Side-chain replacements in a nanobody against D-alanine--poly(phosphoribitol) ligase subunit 2

The surface covered by the binder was a largely helical face of D-alanine--poly(phosphoribitol) ligase subunit 2 from an Acidobacteriota bacterium, where hydrophobic side chains lay among polar and acidic ones. The binder was a nanobody of 119 residues. All structures and binding outcomes described here were computed, and none was measured.

Target sequence: MDFSTDWVREIQTLFAEKLFVEVESPDTDLFQQGILDSMSLVELLLQLEQTYGFTVSIMDLDTEDIRTIRKIAELVSARVPAPALVKVR

Starting binder sequence: EVQLVESGGGLVQPGGSLRLSCAASGRTFSQADMGWFRQAPGQEREFVALIDPTGSHTDYSDSAKGRFTISRDNAKNTVYLQMNSLKPEDTGVYFCAALEIYLALKFYWGQGTQVTVSS

A model of the two together, with the target as the first chain:
Amino acid sequence: MDFSTDWVREIQTLFAEKLFVEVESPDTDLFQQGILDSMSLVELLLQLEQTYGFTVSIMDLDTEDIRTIRKIAELVSARVPAPALVKVR
Amino acid sequence: EVQLVESGGGLVQPGGSLRLSCAASGRTFSQADMGWFRQAPGQEREFVALIDPTGSHTDYSDSAKGRFTISRDNAKNTVYLQMNSLKPEDTGVYFCAALEIYLALKFYWGQGTQVTVSS
Repeated sequence: MDFSTDWVREIQTLFAEKLFVEVESPDTDLFQQGILDSMSLVELLLQLEQTYGFTVSIMDLDTEDIRTIRKIAELVSARVPAPALVKVR
Repeated sequence: EVQLVESGGGLVQPGGSLRLSCAASGRTFSQADMGWFRQAPGQEREFVALIDPTGSHTDYSDSAKGRFTISRDNAKNTVYLQMNSLKPEDTGVYFCAALEIYLALKFYWGQGTQVTVSS
């Protein structure tokens, strides 16, 4: 099973359903397009934890790790310990 | 450049209230989202509340909703956190933050103020 491809779709769905933004390309620059700002970034991080159990220290967050949906998917896939647990939550 | 100084922390009993203040220096305050974060011993710094430059949009963590209120006074370059119905689990160091997110993620942090909720 290709979990990295699944994560891109999951993050796109999260943007659409929780942040109310349709992001058609996983390579869209989320900062340049104004899709991510302080409020939506905090909401994104809360939703990632609530939905998938993903956590990251906000002090350690790198701009380039969250610049696009593809990057967010890569970040989440590398740090989530159990894909089955993510889908249950 | 932003310099942030928190105050108003202290020791309170469960159920009590505290009001934290964060004095910001510099012109970037009026354009920045401002927030409060907290850190309990041995834990990561966690989000508490955020307020936009106008004061009209706020966001809260689940643990803060209904008990804490963030506000700002742009004339005084100050952001506040009113904390009511305090619980021992609210104990920690509370940090004021200024967040600037244009083309890159930029966070500015204060030194923190201690809040201890204990009977």

Residues are numbered sequentially along each chain, without an antibody numbering scheme. The binder's CDR1 and CDR2 loops met target Ser38 and Met39, its CDR3 reached from target Phe31 to Thr63 and Arg67, and its framework covered target Ile58 and Met59. Each mutant was made from, and compared with, the best design so far, called the baseline.

The first mutant carried L105F in CDR3. Binder Leu105 had packed against target Leu41, Leu61 and Thr63, with a backbone hydrogen bond to Thr63. The replacement yielded a looser predicted binder. No reliable pose emerged, so the contacts could not explain the loss.

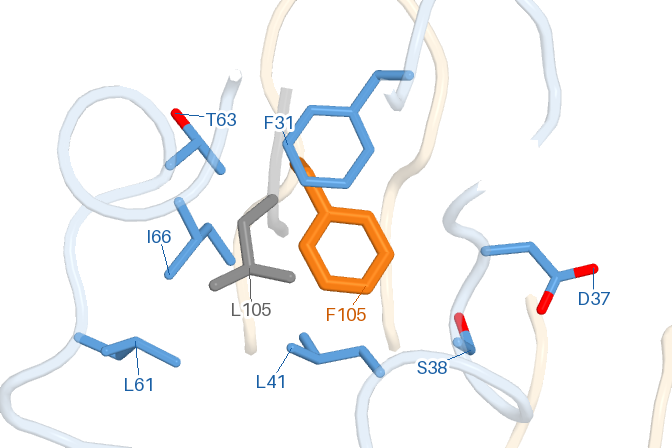
L105F near target Leu41, Leu61 and Thr63, with the old side chain gray, the new one orange and target residues blue. Dashes in these pictures mark polar contacts in a single prediction; the discussion ignores those that don't recur across predictions.

A104L enlarged the neighboring CDR3 alanine, which had only grazed target Thr63. With it in place, the binder was predicted to underperform the baseline. The complex could not be modelled with confidence; there may have been little room for a leucine.

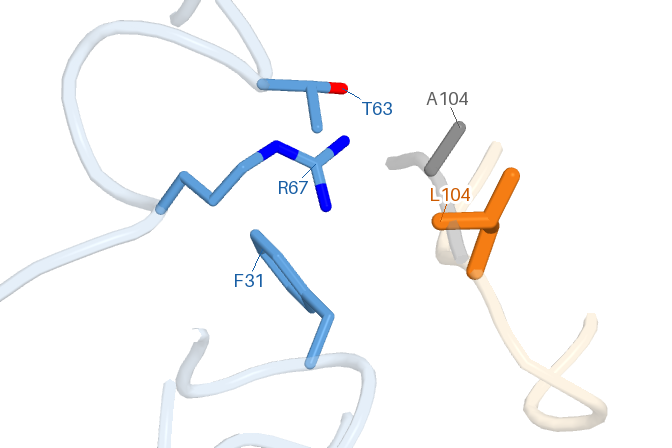
A104L, overlaid on the baseline pose, with target Phe31, Thr63 and Arg67.

I51N in CDR2 was combined with A104P. Binder Ile51 had lightly touched target Met39, as Ala104 had Thr63. Predicted affinity was compromised, and the pose was uncertain. Proline may have constrained the loop, or asparagine may have suited a hydrophobic position poorly.

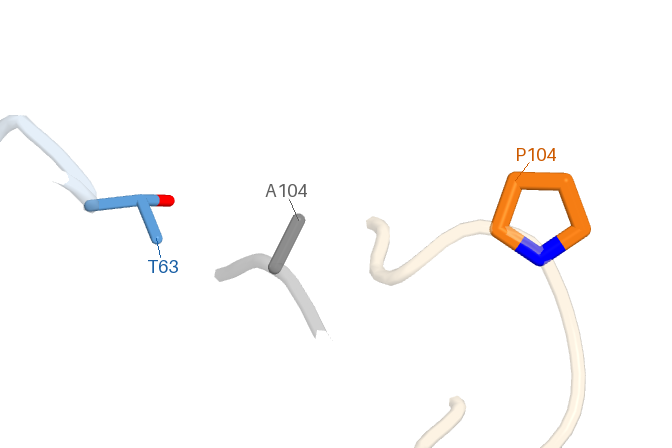
A104P, overlaid on the baseline pose, with target Thr63.

D33N neutralized a CDR1 aspartate that had packed against target Ser38 and hydrogen-bonded to it. The computed effect on binding was unfavorable. Asparagine keeps the shape of aspartate and can still form hydrogen bonds, but no dependable pose showed why it fell short.

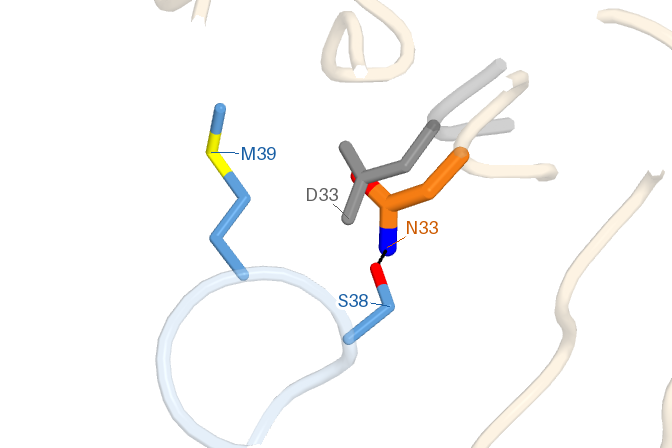
D33N beside target Ser38 and Met39.

L99F and Y102F both lay in CDR3, where Leu99 had rested on target Ser38 and Tyr102 had brushed target Phe31. Following these replacements, the complex showed impaired predicted binding. The binder's placement was unclear, and neither change could be blamed alone.

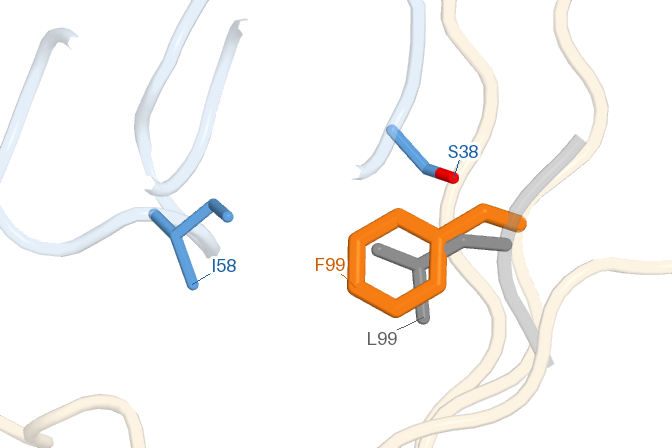
L99F with target Ser38 and Ile58.

L105Y put tyrosine where leucine had met target Leu41, Leu61 and Thr63. It gave a looser binder in the prediction, with no trustworthy pose. A hydroxyl group can be costly to bury among hydrocarbon side chains, although that remained conjecture here.

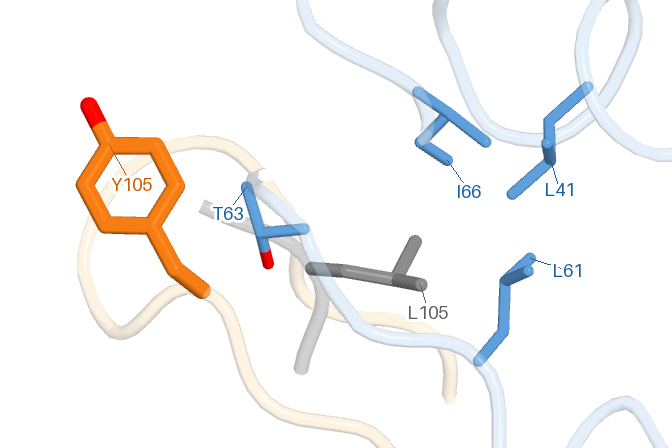
L105Y, overlaid on the baseline pose, with target Leu41, Leu61, Thr63 and Ile66.

T58M in CDR2 was paired with L105F. Binder Thr58 had been at the fringe of target Met39, and Leu105 against target Leu41, Leu61 and Thr63. This mutant was expected to underperform the baseline. As with L105F alone, no firm pose was available to interpret.

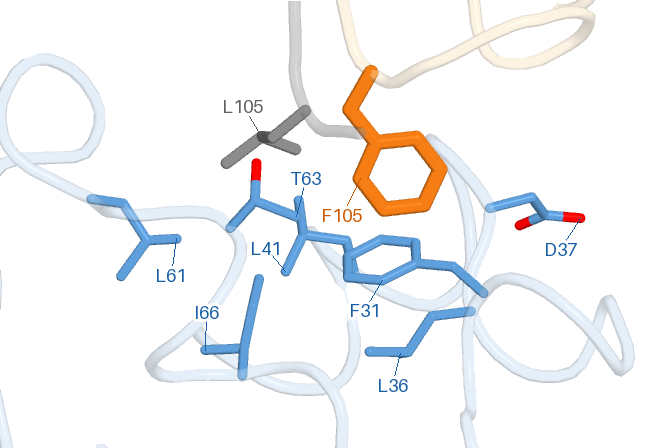
L105F, overlaid on the baseline pose, with target Phe31, Leu41, Leu61, Thr63 and Ile66.

L105N placed a small amide in the same site by target Leu41, Leu61 and Thr63. Modelled affinity was reduced and the pose was unresolved. A polar side chain was plausibly a poor partner for the target's leucines. The starting design remained the baseline.

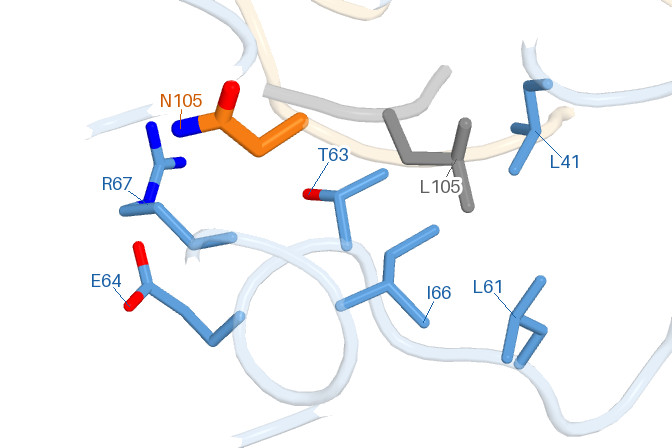
L105N among target Leu41, Leu61, Thr63 and Ile66.

D59L replaced a CDR2 aspartate that had sat close to target Glu43, another negative charge. The predicted effect on binding was favorable. Leu59 packed against target Met39 and Val42, although binder Leu50 lost its contact with Ser38 and Leu105 its packing on Thr63. The replacement probably both relieved repulsion and covered hydrophobic surface. This mutant became the baseline.

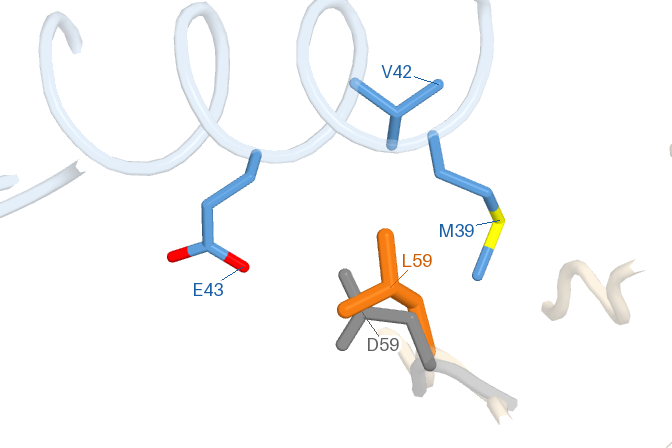
D59L with target Met39, Val42 and Glu43.

L50F enlarged a CDR2 leucine that by then rested on target Met39 and Val42. Following the replacement, computed binding was impaired. Phe50 touched the same residues, so the contacts offered no explanation; the ring may simply have fitted less well.

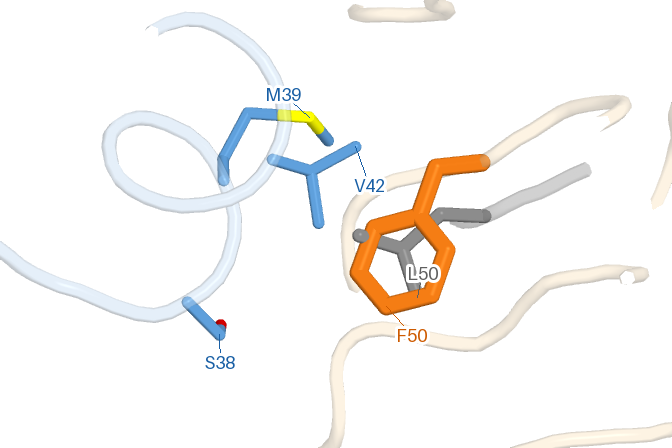
L50F with target Ser38, Met39 and Val42.

I101V and L105F were made together in CDR3. Binder Ile101 had packed on target Phe31, Asp37 and Ser38, while Leu105 retained packing on Leu41 and the backbone bond to Thr63. The pair yielded a tighter predicted binder. Val101 kept the contacts of isoleucine, and Phe105 kept the bond while packing against target Phe31, Leu41, Leu61, Asp62, Thr63 and Ile66. Elsewhere, binder Glu44 gained packing on target Thr55 and a hydrogen bond to Ser57, and binder Leu103 packed on Gln32.

The ring appeared to fill a hydrophobic pocket. Since L105F had fared worse in the starting design, its value probably depended on Leu59, Val101 or both, and it could not take sole credit. Both replacements entered the baseline.

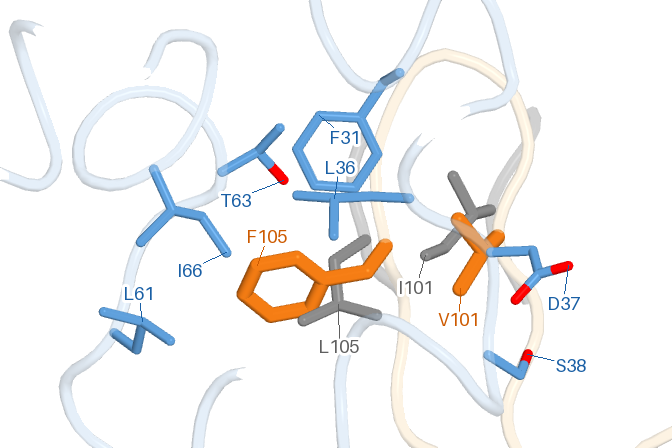
L105F and I101V with target Phe31, Asp37, Ser38, Leu61, Thr63 and Ile66.

F105Y and F107L changed the ring in that pocket and a CDR3 ring that had lain on target Leu41 and Ile58. With both in place, the binder fell behind the baseline in the prediction. Tyr105 reached Ile58 but lost Leu61, Asp62 and Ile66, and Leu107 kept only Ile58. Binder Glu44 also lost its contacts with Thr55 and Ser57. The hydroxyl may have displaced the ring, or the smaller leucine may have covered too little.

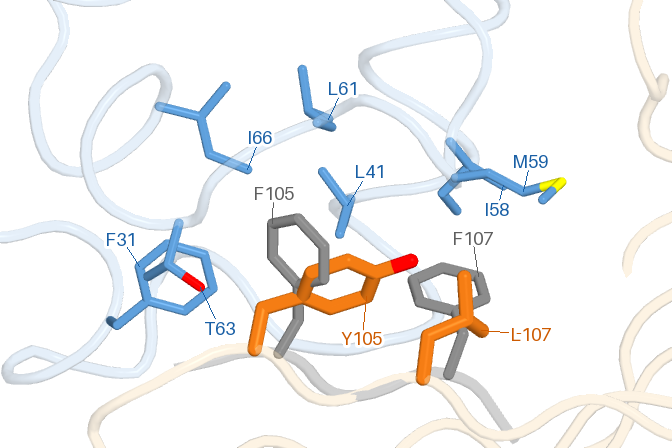
F105Y and F107L with target Phe31, Leu41, Ile58, Leu61 and Ile66.

V101N was combined with L103I in CDR3. Binder Val101 had touched target Phe31, Asp37 and Ser38; Leu103 had packed on Gln32 and made a backbone hydrogen bond to Arg67. Predicted affinity was severely compromised. Asn101 held only Asp37, Ile103 made no lasting contact, and Phe105 left Leu61 while gaining Asp37 and Ser38. Polarity at one position or branching near the backbone at the other probably unseated the loop.

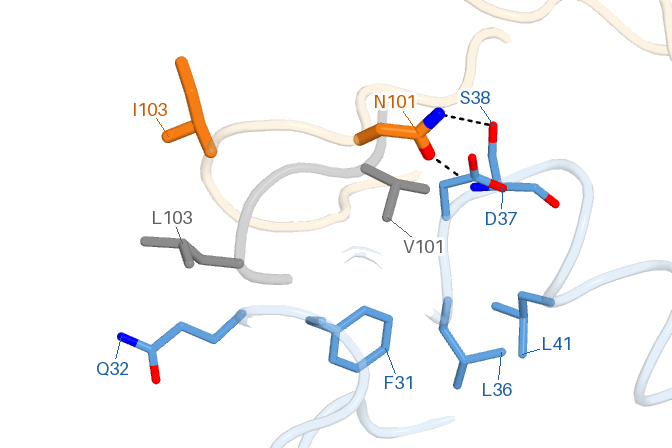
V101N and L103I with target Phe31, Gln32, Asp37 and Ser38.

F107W enlarged the binder ring on target Leu41 and Ile58. The computed effect on binding was strongly unfavorable. No credible pose remained, and the indole may have been too bulky for the space.

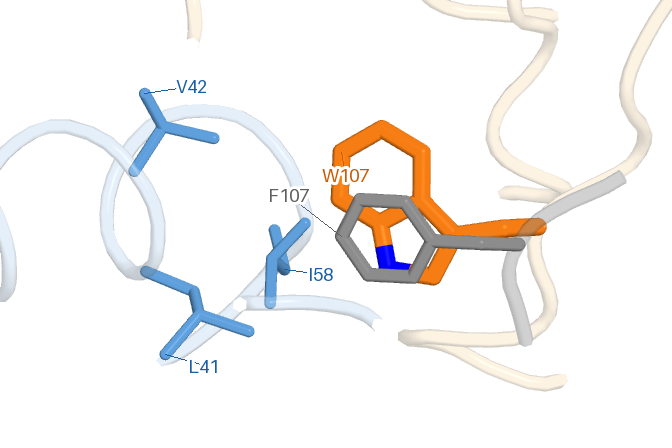
F107W with target Leu41, Val42 and Ile58.

L50M and V101E altered the binder residues lying on target Met39 and Val42 and on target Phe31, Asp37 and Ser38, respectively. The complex then showed greatly impaired predicted binding. Met50 kept the contacts of leucine, but Glu101 only skimmed Asp37, and binder Glu44 and Arg45 lost their hold on target Thr55, Ser57 and Met59. Repulsion between Glu101 and Asp37 was a likely cause, though the replacements were not tested separately.

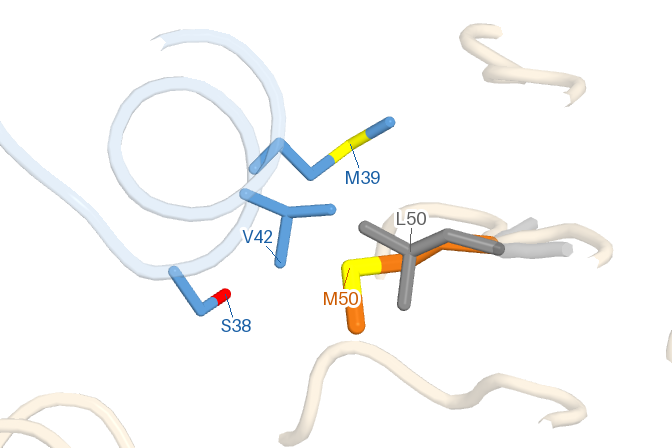
L50M with target Ser38, Met39 and Val42.

A104G removed a CDR3 methyl group that had come to pack on target Thr63. It yielded a binder predicted to be tighter. Gly104 made only faint contact with Phe31 and Thr63, and binder Phe107 lost Leu41, so added packing did not explain the gain. Together with the results for leucine and proline, this suggested that the loop benefited from room or backbone freedom here. Gly104 was carried forward.

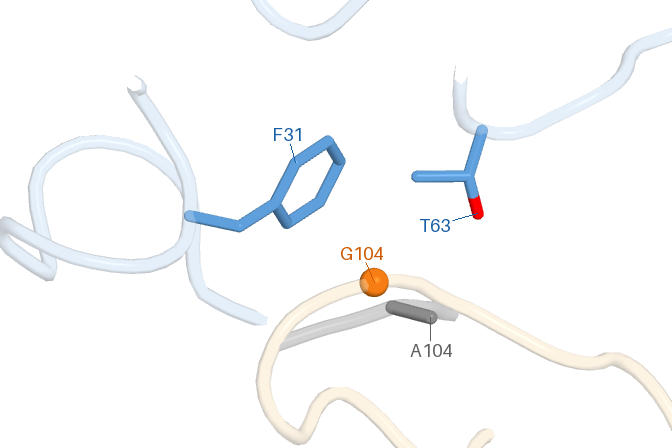
A104G with target Phe31 and Thr63.

F105I replaced the ring that had spanned target Phe31, Leu41, Leu61, Asp62, Thr63 and Ile66. With isoleucine in place, the binder was predicted to underperform the baseline. Ile105 touched Phe31, Asp37 and Leu41 but lost the rest of the pocket and the backbone bond to Thr63. In this background, hydrophobicity apparently did not suffice without the reach of the ring.

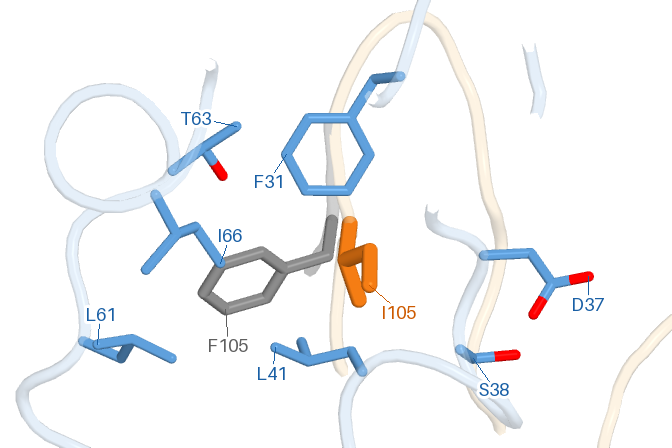
F105I with target Phe31, Asp37, Leu41, Leu61, Thr63 and Ile66.

D33A in CDR1 was paired with Y102N in CDR3. Binder Asp33 had packed on and hydrogen-bonded to target Ser38, whereas Tyr102 had no persistent contact. Modelled affinity improved. Ala33 lay lightly against Ser38 and Met39, Asn102 grazed Phe31, and binder Asp52 gained packing on Met39. The hydrogen bond was thus dispensable in this combination. A smaller residue at 33 may have let the binder settle closer, which asparagine would not have done, but Y102N could equally have been responsible. Both joined the baseline.

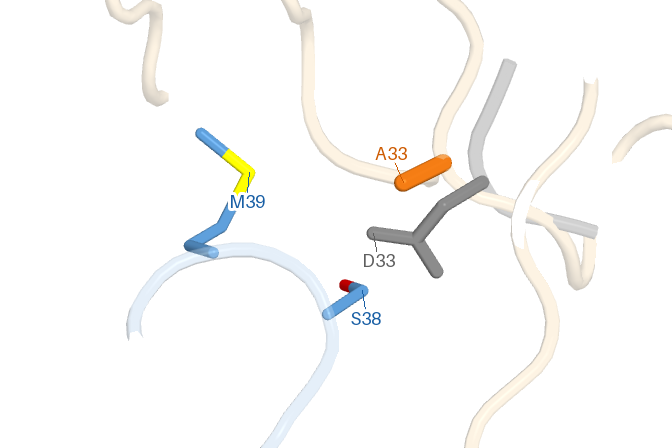
D33A beside target Ser38 and Met39.

L50P put proline in place of the binder leucine on target Met39 and Val42. The predicted effect on binding was markedly unfavorable. Pro50 still touched both, binder Ala33 gained packing and a backbone hydrogen bond with Ser38, and binder His57 reached Met39, but Leu59 lost Val42. These contacts hardly accounted for so large a loss; proline may have distorted the strand leading into CDR2.

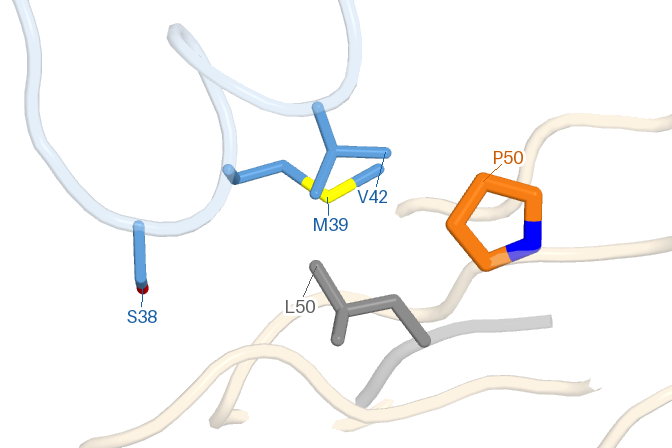
L50P with target Ser38, Met39 and Val42.

The best design overall carried D33A, D59L, I101V, Y102N, A104G and L105F. It was predicted to bind far better than the starting design, and its interface was modelled with confidence.

Final binder sequence: EVQLVESGGGLVQPGGSLRLSCAASGRTFSQAAMGWFRQAPGQEREFVALIDPTGSHTLYSDSAKGRFTISRDNAKNTVYLQMNSLKPEDTGVYFCAALEVNLGFKFYWGQGTQVTVSS

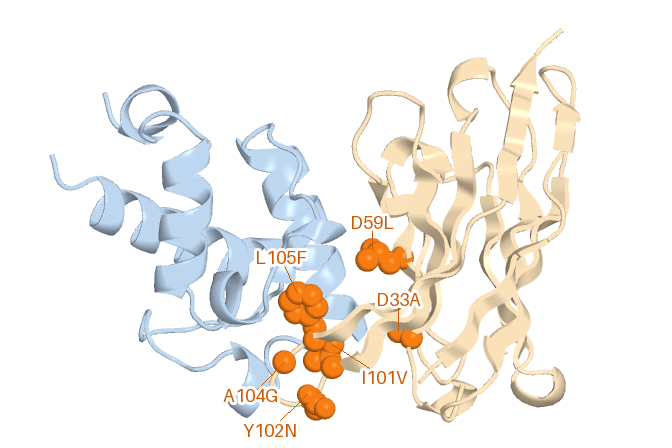
The final complex, with the target pale blue, the binder pale orange and the side chains that differ from the start as orange spheres.

For this target, the predictions favored hydrophobic side chains of well-matched size. In CDR3 these were Phe105 in the pocket lined by target Phe31, Leu41, Leu61 and Ile66, Val101 against Phe31, Asp37 and Ser38, Leu99 on Ser38 and Leu41, and Phe107 on Ile58. Backbone hydrogen bonds from binder Phe105 to target Thr63 and from Leu103 to Arg67 accompanied this packing, and glycine was preferred at 104. In CDR2, Leu50 and Leu59 covered the target patch of Met39, Val42, Glu43 and Leu46. The framework completed the interface, with Phe37, Arg45 and Trp109 around target Ile58 and Met59, Phe47 on Val42 and Leu46, and hydrogen bonds from Glu44 to target Ser57 and from Asp62 to target Gln50.

The predictions disfavored acidic side chains facing target Glu43 or Asp37, polar residues at binder positions 101 and 105, added bulk at 104 and 107, and phenylalanine or proline at 50, though several of these were seen only in paired replacements. Ala33 and Asn102 were supported only as a pair, and Phe105 was favored only with Leu59 and Val101 present.